The target was UPF0122 protein KQ51_00102 from an unclassified Candidatus Izimaplasma, or possibly one domain of it: MNILEKSIELISLYDLYQELLTDKQKSYFESYYYDDYSLQEISDNNNVSRNAVHDLLKRTAKKLNDLESALHLKEENKKRQIIISKIRDINDNEDITNLINELEKVE

The starting binder was a nanobody, numbered here sequentially along its chain: QVQLQESGGGLVQAGGSLRLSCAGSGRIASLYVLAWFRQAPGKEREFVSSILTEGGSTVYRDSVKGRFTIARDNAANAVYLQMNSLKPEDTAVYYCAADYGGDGDHYWGQGTQVTVSS

Co-folded model of the target and the binder:
Amino acid sequence: MNILEKSIELISLYDLYQELLTDKQKSYFESYYYDDYSLQEISDNNNVSRNAVHDLLKRTAKKLNDLESALHLKEENKKRQIIISKIRDINDNEDITNLINELEKVE
Amino acid sequence: QVQLQESGGGLVQAGGSLRLSCAGSGRIASLYVLAWFRQAPGKEREFVSSILTEGGSTVYRDSVKGRFTIARDNAANAVYLQMNSLKPEDTAVYYCAADYGGDGDHYWGQGTQVTVSS
């Protein structure tokens, strides 16, 4: 995956794992991916080289992917949602519907 | 697979409002995250806003905070982007995108044009 390509996939991983990142990693990620600051703008704002910003963003993207490869939180959510969908398809009981709605909130 | 379709775009005067909607062929509630991106002519696609399936947490790019609101409606199987106080720089094709998680795939709609005249 292109580590600097703006994509929904990196945003998803960031949401899951951001608390395992340093404050600097979070700040640069959000500036680049949420606010579309250029590498040069982030460099200027933080008084570091453009290459340092690029390298930190690259390491951040790699760390997010490595965390998912080890922990599978995103993959497990997908498996869980597939099962919930199947239950909803065969269910006609309001009490069960309420429990399913509660289960989705826990995630 | 999930198919996403945006609607609600159009031409509006600066200061005006539009509401975009993103509807899916599958259950929107099953998506881990749904986000709006936009792309102006000659520019790269940029993030606008996102909403999580669980908890309903929202994120906005700084330039739209206070003007745009993202909301989910599971009963209507749709996610909306309410855009107020529109500016000419908001002119772009707006795309919704979604990620189920787990398989590395993501899904994009075809886009809806928003044009803000000064």
């Amino acid at each position: 995956m292109n580590i600097l390509e703006k994509s929904i996939e990196l945003i998803s991983l960031y949401d899951l794992y951001q608390e395992l990142l340093t404050d600097k990693q979070k700040s640069y990620f959000e500036s680049y991916y949420y606010d579309d600051y250029s590498l040069q703008e982030i460099s200027d704002n933080n008084n570091v080289s453009r290459n340092a910003v690029h390298d930190l963003l690259k390491r951040t993207a790699k760390k997010l992917n490595d965390l998912e490869s080890a922990l599978h939180l995103k993959e497990e959510n997908k498996k869980r949602q597939i099962i919930i969908s199947k239950i909803r398809d065969i269910n006609d009981n309001e009490d069960i519907t309420n429990l399913i709605n509660e289960l989705e909130k826990v995630e | 697979q999930v198919q996403l379709q945006e609607s609600g775009g159009g031409l509006v005067q600066a200061g005006g409002s539009l509401r975009l909607s993103c509807a899916g062929s599958g259950r929107i509630a099953s998506l881990y995250v749904l986000a709006w991106f936009r792309q102006a002519p000659g520019k790269e696609r940029e993030f606008v806003s996102s909403i999580l399936t669980e908890g309903g947490s929202t994120v906005y790019r700084d330039s739209v905070k206070g003007r745009f609101t993202i909301a989910r409606d599971n009963a209507a199987n749709a996610v909306y982007l309410q855009m107020n106080s529109l500016k000419p720089e908001d002119t772009a094709v707006y795309y919704c995108a979604a990620d189920y998680g787990g398989d590395g795939d993501h899904y994009w709609g075809q886009g809806t044009q928003v044009t803000v005249s000064s």

Nothing was measured in a laboratory: every structure and outcome was computed, with each effect judged from the predicted interface.

The site was largely helical. The binder's V33, F37, A97 and H106 gathered around target I8, while its framework met target I11, Y34, D35 and D36. Binder Y32 hydrogen-bonded to target D15, and CDR3 paired acidic side chains with target K74 and K78. Each design was built on the best so far, the incumbent, and compared with it.

## Design 1

The swaps were S to G at position 50, Y to S at position 100 and G to T at position 104. Y100 had rested on target K78, while S50 and G104 had grazed target I11 and E9, respectively.

Together they were predicted to be detrimental to binding. No reliable pose emerged. Losing the ring against the lysine or stiffening CDR3 may have hurt, but the effects could not be separated.

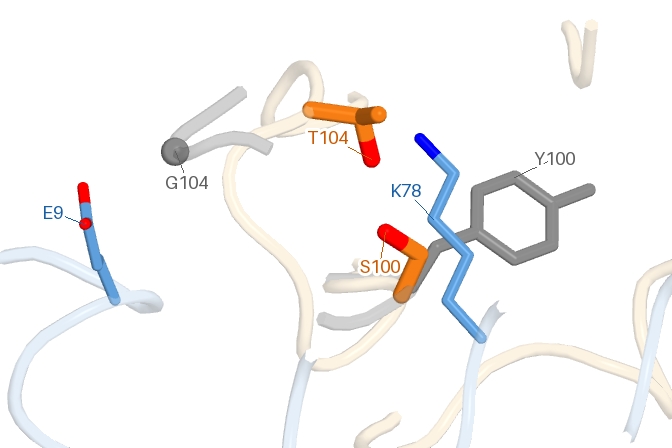
Y to S at position 100 and G to T at position 104 are overlaid on the earlier pose near target E9 and K78, with old side chains gray, new ones orange and target residues blue. Each close-up shows one of several predicted models, with close polar atoms joined by dashes; some don't hold up in repeat predictions, and the text doesn't count them.

## Design 2

This design changed E to D at position 54, D to E at position 99 and G to P at position 102. E54 had touched target E107, and G102 had brushed target K74 and E75. D99 had contacted target I8, hydrogen-bonded to S12 and formed a salt bridge with K74.

The result was likely a poorer binder than the incumbent, with an uncertain pose. Both acidic swaps preserved charge, so altered reach or proline's constraint on the backbone were possible causes.

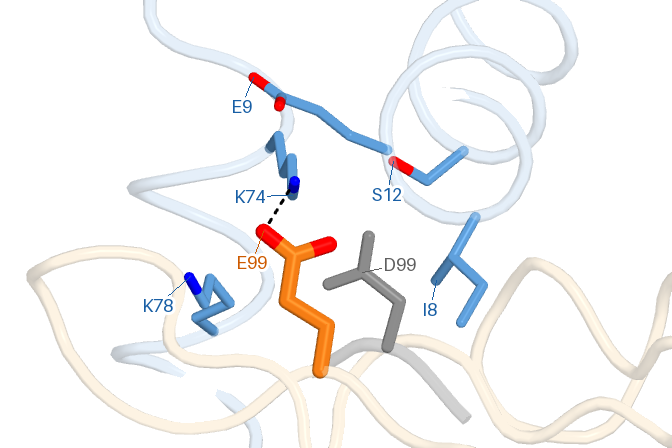
D to E at position 99 is shown with target I8, E9, S12, K74 and K78.

## Design 3

The only swap was H to Y at position 106, where the CDR3 histidine had lain against target I8.

Predicted binding went down, and the binder could not be placed confidently. The larger ring may not have suited its surroundings in this version of the binder.

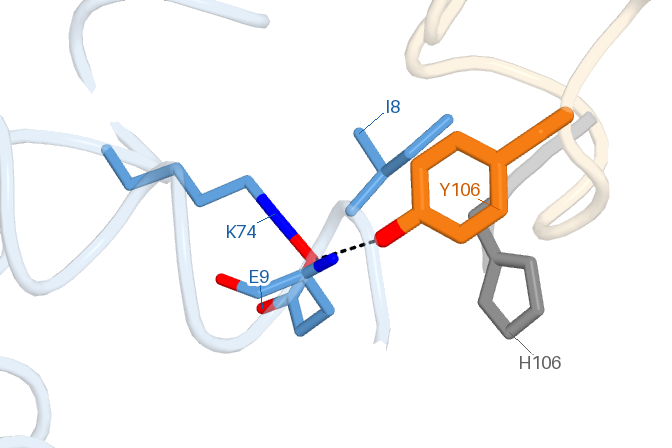
H to Y at position 106 is shown with target I8, E9 and K74.

## Design 4

The swaps were E to K at position 54, beside target E107, and G to M at position 101, which had skimmed target K74, E75 and K78.

The pair was predicted to be neutral for binding. K54 contacted target E104 and E107 and hydrogen-bonded to the E104 backbone, but approached the like charge of R80. M101 settled against target K78 and Q81, while binder Y100 lost target K78 and binder Y32 lost target N77. Gains and losses apparently cancelled.

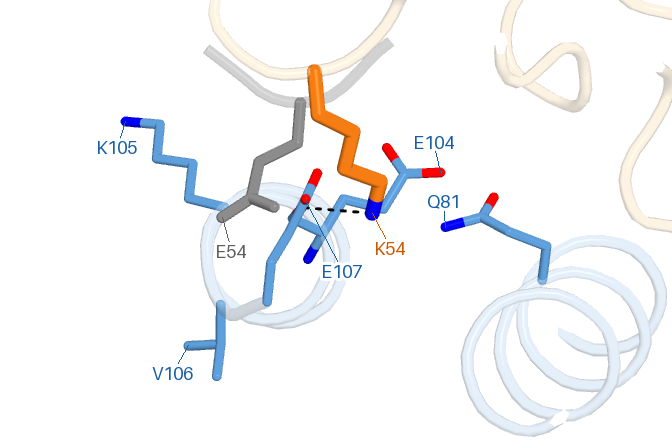
E to K at position 54 is shown with target Q81 and E104 through E107.

## Design 5

CDR1 received S to G at position 30, Y to R at position 32 and V to P at position 33. S30 had grazed target Q81. Y32 had contacted target S12, L16 and N77 and hydrogen-bonded to D15, and V33 had covered target I8 and S12.

This binder was likely on par with the incumbent, though its pose shifted. R32 met target Q81 and formed a salt bridge with E107, P33 had no lasting contact, and G30 remained peripheral. New packing of binder A29 on target I82 and binder W108 on target I8 may have offset the losses.

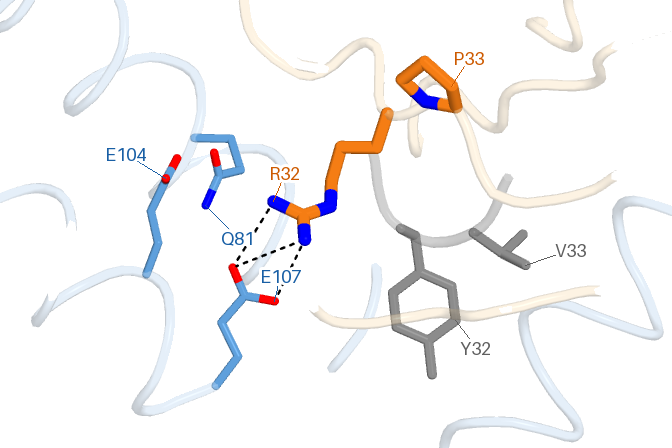
Y to R at position 32 and V to P at position 33 are shown near target Q81, E104 and E107, with the old binder overlaid on the new pose.

## Design 6

The swap was L to I at position 52, a CDR2 residue that had leaned on target D15.

Predicted binding rose, making this the incumbent. I52 touched the same aspartate, so the contacts did not explain the gain. Isoleucine branches closer to the backbone and may have steadied the local structure.

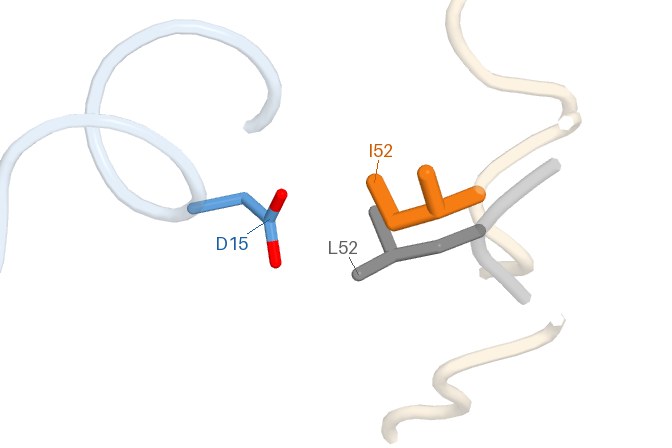
L to I at position 52 is shown with target D15.

## Design 7

This design combined E to N at position 54, A to I at position 98 and G to D at position 101. E54 now lay on target Q81, near the like charges of E104 and E107. A98 had only brushed target I8, and G101 target K74 and K78.

The combination was predicted to be strongly detrimental, and gave no dependable pose. Any relief of repulsion at position 54 may have been outweighed by crowding or strain in CDR3.

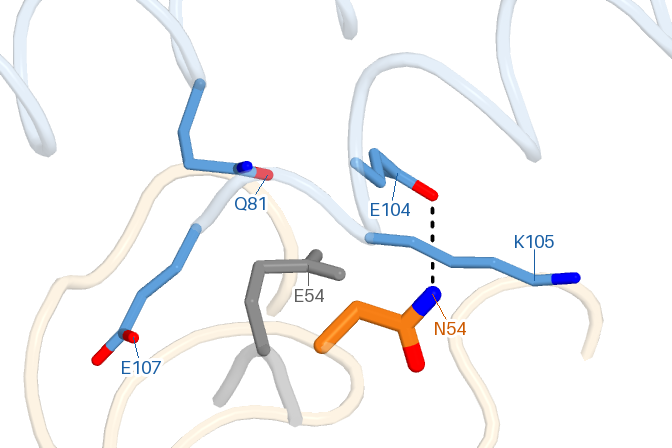
E to N at position 54 is shown with target Q81, E104, K105 and E107.

## Design 8

The swap was G to S at position 55, in CDR2, where the glycine had made no persistent target contact.

The binder was likely a match for the incumbent. Serine found no partner either, which probably explained the indifference. Binder R27 moved away from the like charge of target R88 without evident benefit.

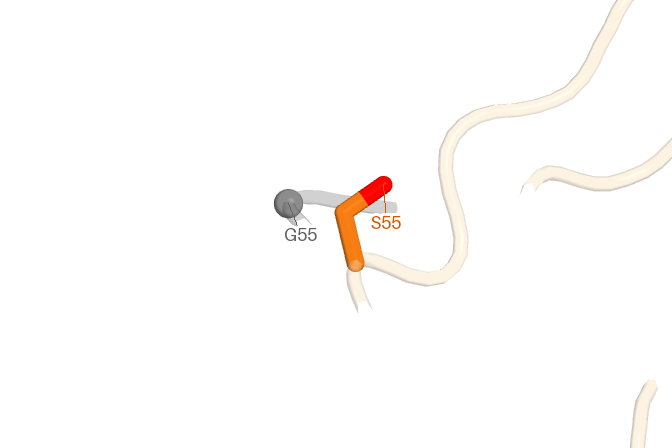
G to S at position 55 is shown, with no target residue close enough to draw.

## Design 9

The swap was S to R at position 57, where the CDR2 serine had scarcely reached target D15.

Computed binding went up, and this became the incumbent. R57 formed a salt bridge with target D15. Its long, positively charged side chain probably turned a marginal contact into a useful one.

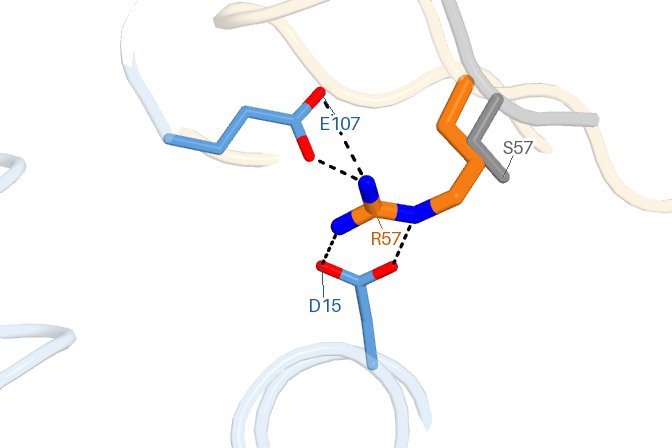
S to R at position 57 is shown with target D15 and E107.

## Design 10

The swaps were G to K at position 55, R to Y at position 57 and G to L at position 102. G55 had been free of steady contacts, R57 had paired with target D15, and G102 had grazed target K74 and E75.

They were predicted to harm binding greatly, and no convincing pose remained. Tyrosine could not supply the salt bridge, a plausible cause, although replacing the glycines may also have distorted the loops.

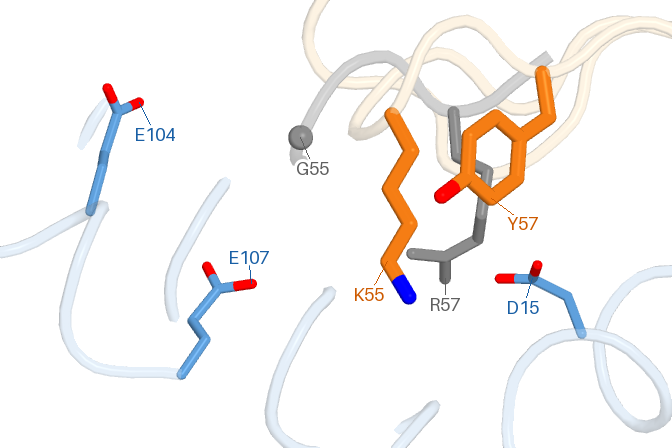
R to Y at position 57 and G to K at position 55 are shown with target D15, E104 and E107.

## Design 11

This design introduced V to W at position 59, D to Y at position 99 and D to W at position 103. V59 had packed against target Y34. D99 had engaged target I8, S12 and K74, while D103 by now only skimmed target K78.

It was likely a far poorer binder than the incumbent, and its placement was unresolved. The rings added bulk and removed negative charge facing the target's lysines, either of which could have been costly.

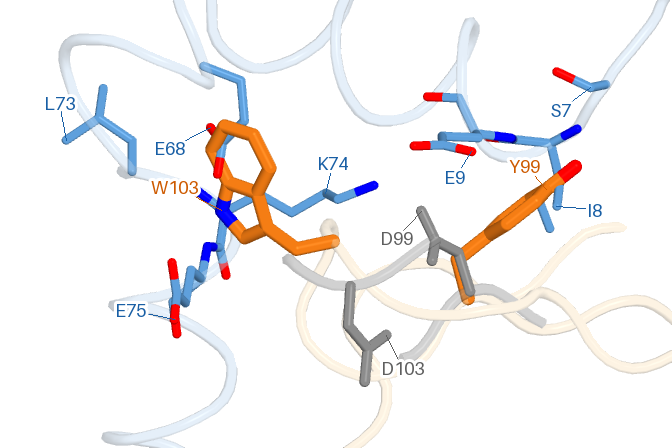
D to Y at position 99 and D to W at position 103 are overlaid on the earlier pose near target I8, E9, K74 and E75.

## Design 12

The swaps were E to G at position 54, G to S at position 55 and Y to A at position 100. In the incumbent, E54 had hydrogen-bonded to target N77 and Q81 and paired with R80. G55 had lacked a partner, and Y100 had rested on target K78.

Predicted binding improved, and all three swaps were kept. G54 and A100 made only slight contact, but S55 hydrogen-bonded to target E107, and binder R72 gained a salt bridge with target E104. Removing the glutamate may have let CDR2 approach this acidic tail. Serine alone had been neutral in design 8, so any contribution from it probably depended on its surroundings.

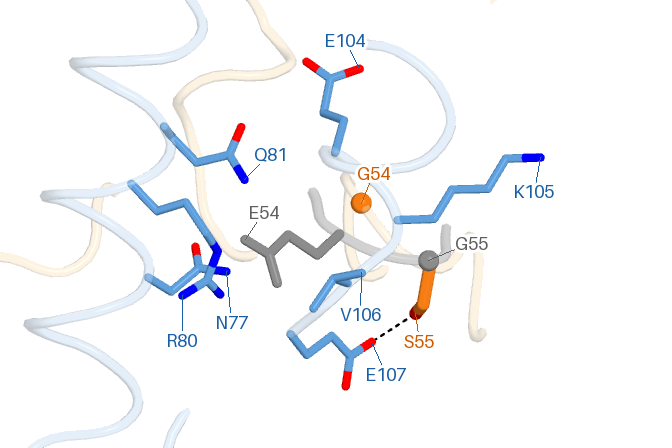
E to G at position 54 and G to S at position 55 are shown with target N77, R80, Q81, E104 and E107.

## Design 13

CDR3 received D to W at position 99, D to G at position 105 and H to W at position 106. D99 had hydrogen-bonded to target S12 and paired with K74, and D105 had paired with target K78. H106 had lain on target I8 and E9.

These swaps were predicted to be highly detrimental, leaving no trustworthy pose. As in design 11, acids facing the lysines had been removed and large rings added, so lost charge pairing and crowding were both plausible.

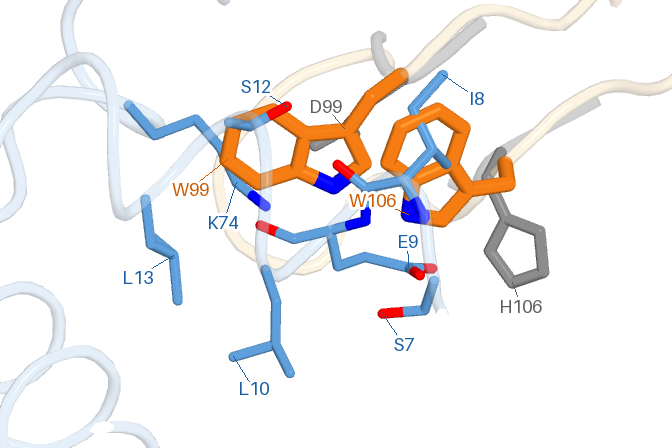
H to W at position 106 and D to W at position 99 are overlaid on the earlier pose near target I8, E9, S12 and K74.

## Design 14

The swap was R to T at position 27, where the CDR1 arginine had pressed against the similarly charged target R88.

The binder was likely level with the incumbent, which stayed. T27 merely brushed target S85. Elsewhere, binder Y32 gained target K74, and binder D99 met the like charge of target E9. Relieving one repulsion may have been offset by lost packing and another repulsion.

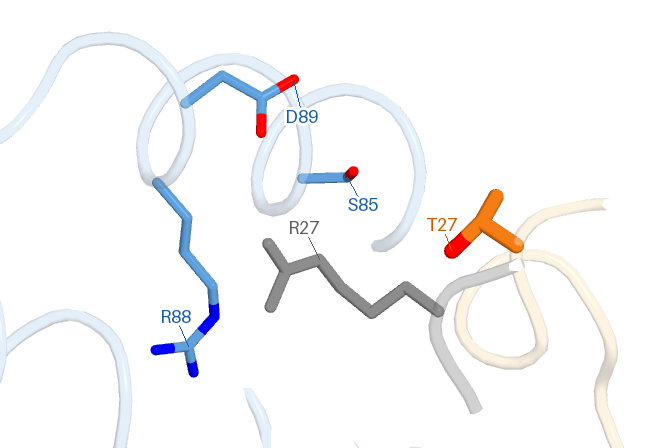
R to T at position 27 is shown with target S85, R88 and D89.

## Design 15

The swaps were A to Y at position 29, D to E at position 99 and G to A at position 101. A29 had grazed target Q81 and E104, and G101 target K74, E75 and K78. D99 had bonded to target S12 and K74.

Modelled binding increased, and this design took over as incumbent. Y29 lay along target S85 and R88, hydrogen-bonding to D89 and, through the backbone, to Q81. E99 formed salt bridges with target K74 and K78, while A101 packed against target K78, Q81 and I82. Binder Y32 gave up target D15 and L16 for K74 and K78, and binder D105 lost its salt bridge.

The broader grip on this helix probably helped, though no swap could be credited alone. The presence of E99 here suggested that design 2 had suffered from its other swaps or its different background.

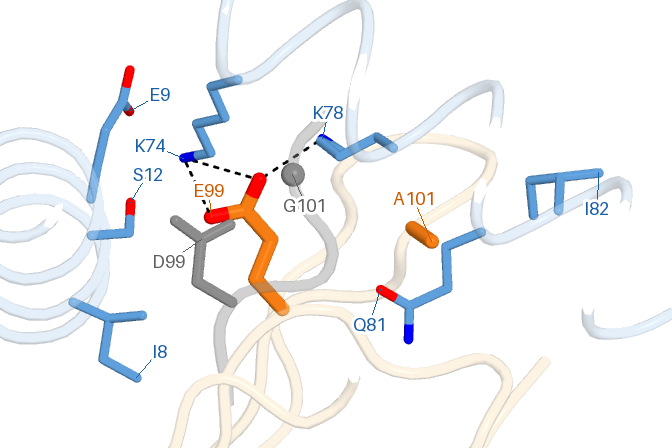
D to E at position 99 and G to A at position 101 are shown with target K74, K78, Q81 and I82.

## Design 16

The swaps were V to I at position 33, which had covered target I8 and S12, and H to Y at position 106, which now touched target E5.

The pair was predicted to benefit binding and was carried forward. I33 kept the valine's partners, and Y106 spread across target M1, E5 and I8. Binder A35 reached target I8 and binder W108 hydrogen-bonded to target E5, though binder I52 lost target S12. Fuller packing on the first helix was a likely reason. The same tyrosine had been unfavorable in design 3, so its fit seemed to depend on I33 or the intervening swaps.

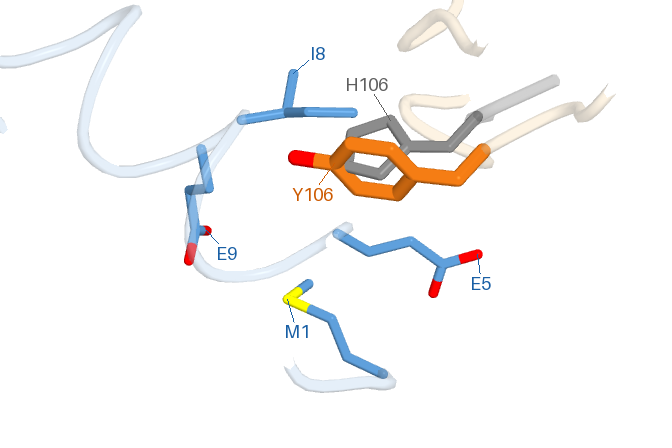
H to Y at position 106 is shown with target M1, E5, I8 and E9.

## Design 17

The swap was I to M at position 28, a CDR1 residue with no regular target contact.

This was likely about as good a binder as the incumbent. Methionine also stayed clear of the target, probably leaving it little to contribute. Binder T53 lost a hydrogen bond to target Q81, and binder Y106 lost target M1, without an evident penalty.

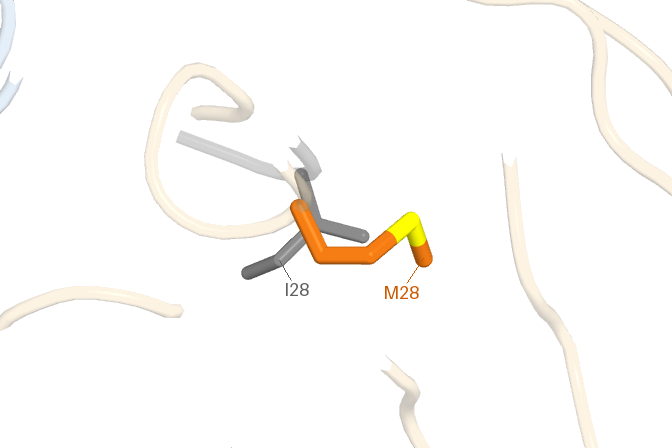
I to M at position 28 is shown, with no target residue near enough to draw.

## Design 18

The swap was A to L at position 101, where the alanine had sat against target K78 and I82.

Predicted binding was flat, so the incumbent stayed. L101 added target Q81, and binder R57 gained a salt bridge with target E107. However, the binder's R27, Y29 and Y32 lost interactions with target D89, Q81 and N77, respectively. The larger side chain seemed to redistribute contacts without improving the fit.

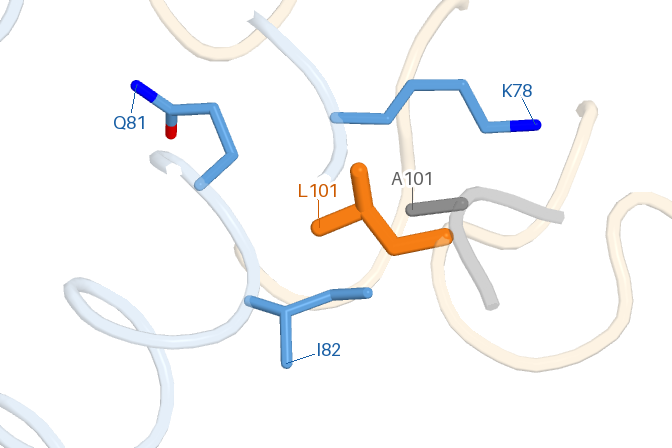
A to L at position 101 is shown with target K78, Q81 and I82.

## The resulting binder

Design 16 was the best overall, retaining the swaps from designs 6, 9, 12 and 15. It was predicted to bind far better than the starting nanobody, with a confidently modelled interface.

Its sequence was: QVQLQESGGGLVQAGGSLRLSCAGSGRIYSLYILAWFRQAPGKEREFVSSIITGSGRTVYRDSVKGRFTIARDNAANAVYLQMNSLKPEDTAVYYCAAEAAGDGDYYWGQGTQVTVSS

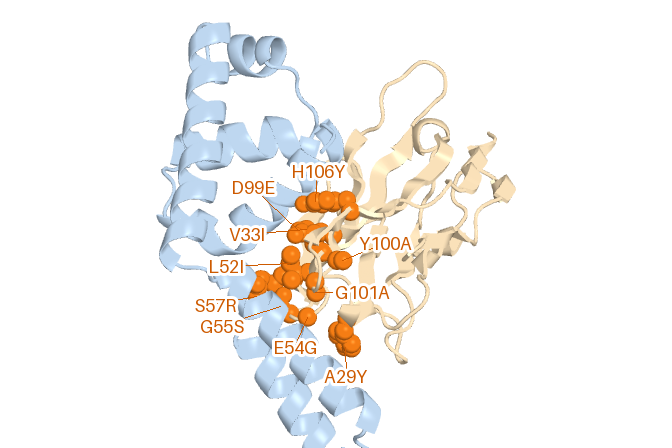
The whole final complex is shown with the target pale blue, the binder pale orange and side chains that differ from the start as orange spheres.

## What this target wants

The predictions favored hydrophobic and aromatic cover for the target's first helix. Binder I33, A35, F37 and Y106 surrounded target I8, and binder W108 met target L4 and E5. In the framework, F47 packed on target I11 and Y34, while R61 and D62 bonded to the target's D35 and D36 region, although these positions were never varied.

They also favored complementary charges: binder R57 at target D15, an acid at binder position 99 facing target K74 and K78, and binder R72 at target E104. Along the helix from target K74 to D89, the preferred design placed tyrosines at positions 29 and 32 and an alanine at 101, where leucine added nothing. Only I52 and R57 improved predicted binding as single swaps; the other gains belonged to combinations.

The predictions argued against large rings replacing the CDR3 acids, against giving up R57, and against proline or leucine at position 102, though all were tested alongside other swaps. Single swaps at positions out of contact brought no gain. Position 106 showed that a side chain disfavored in one background could belong to the best predicted binder in another.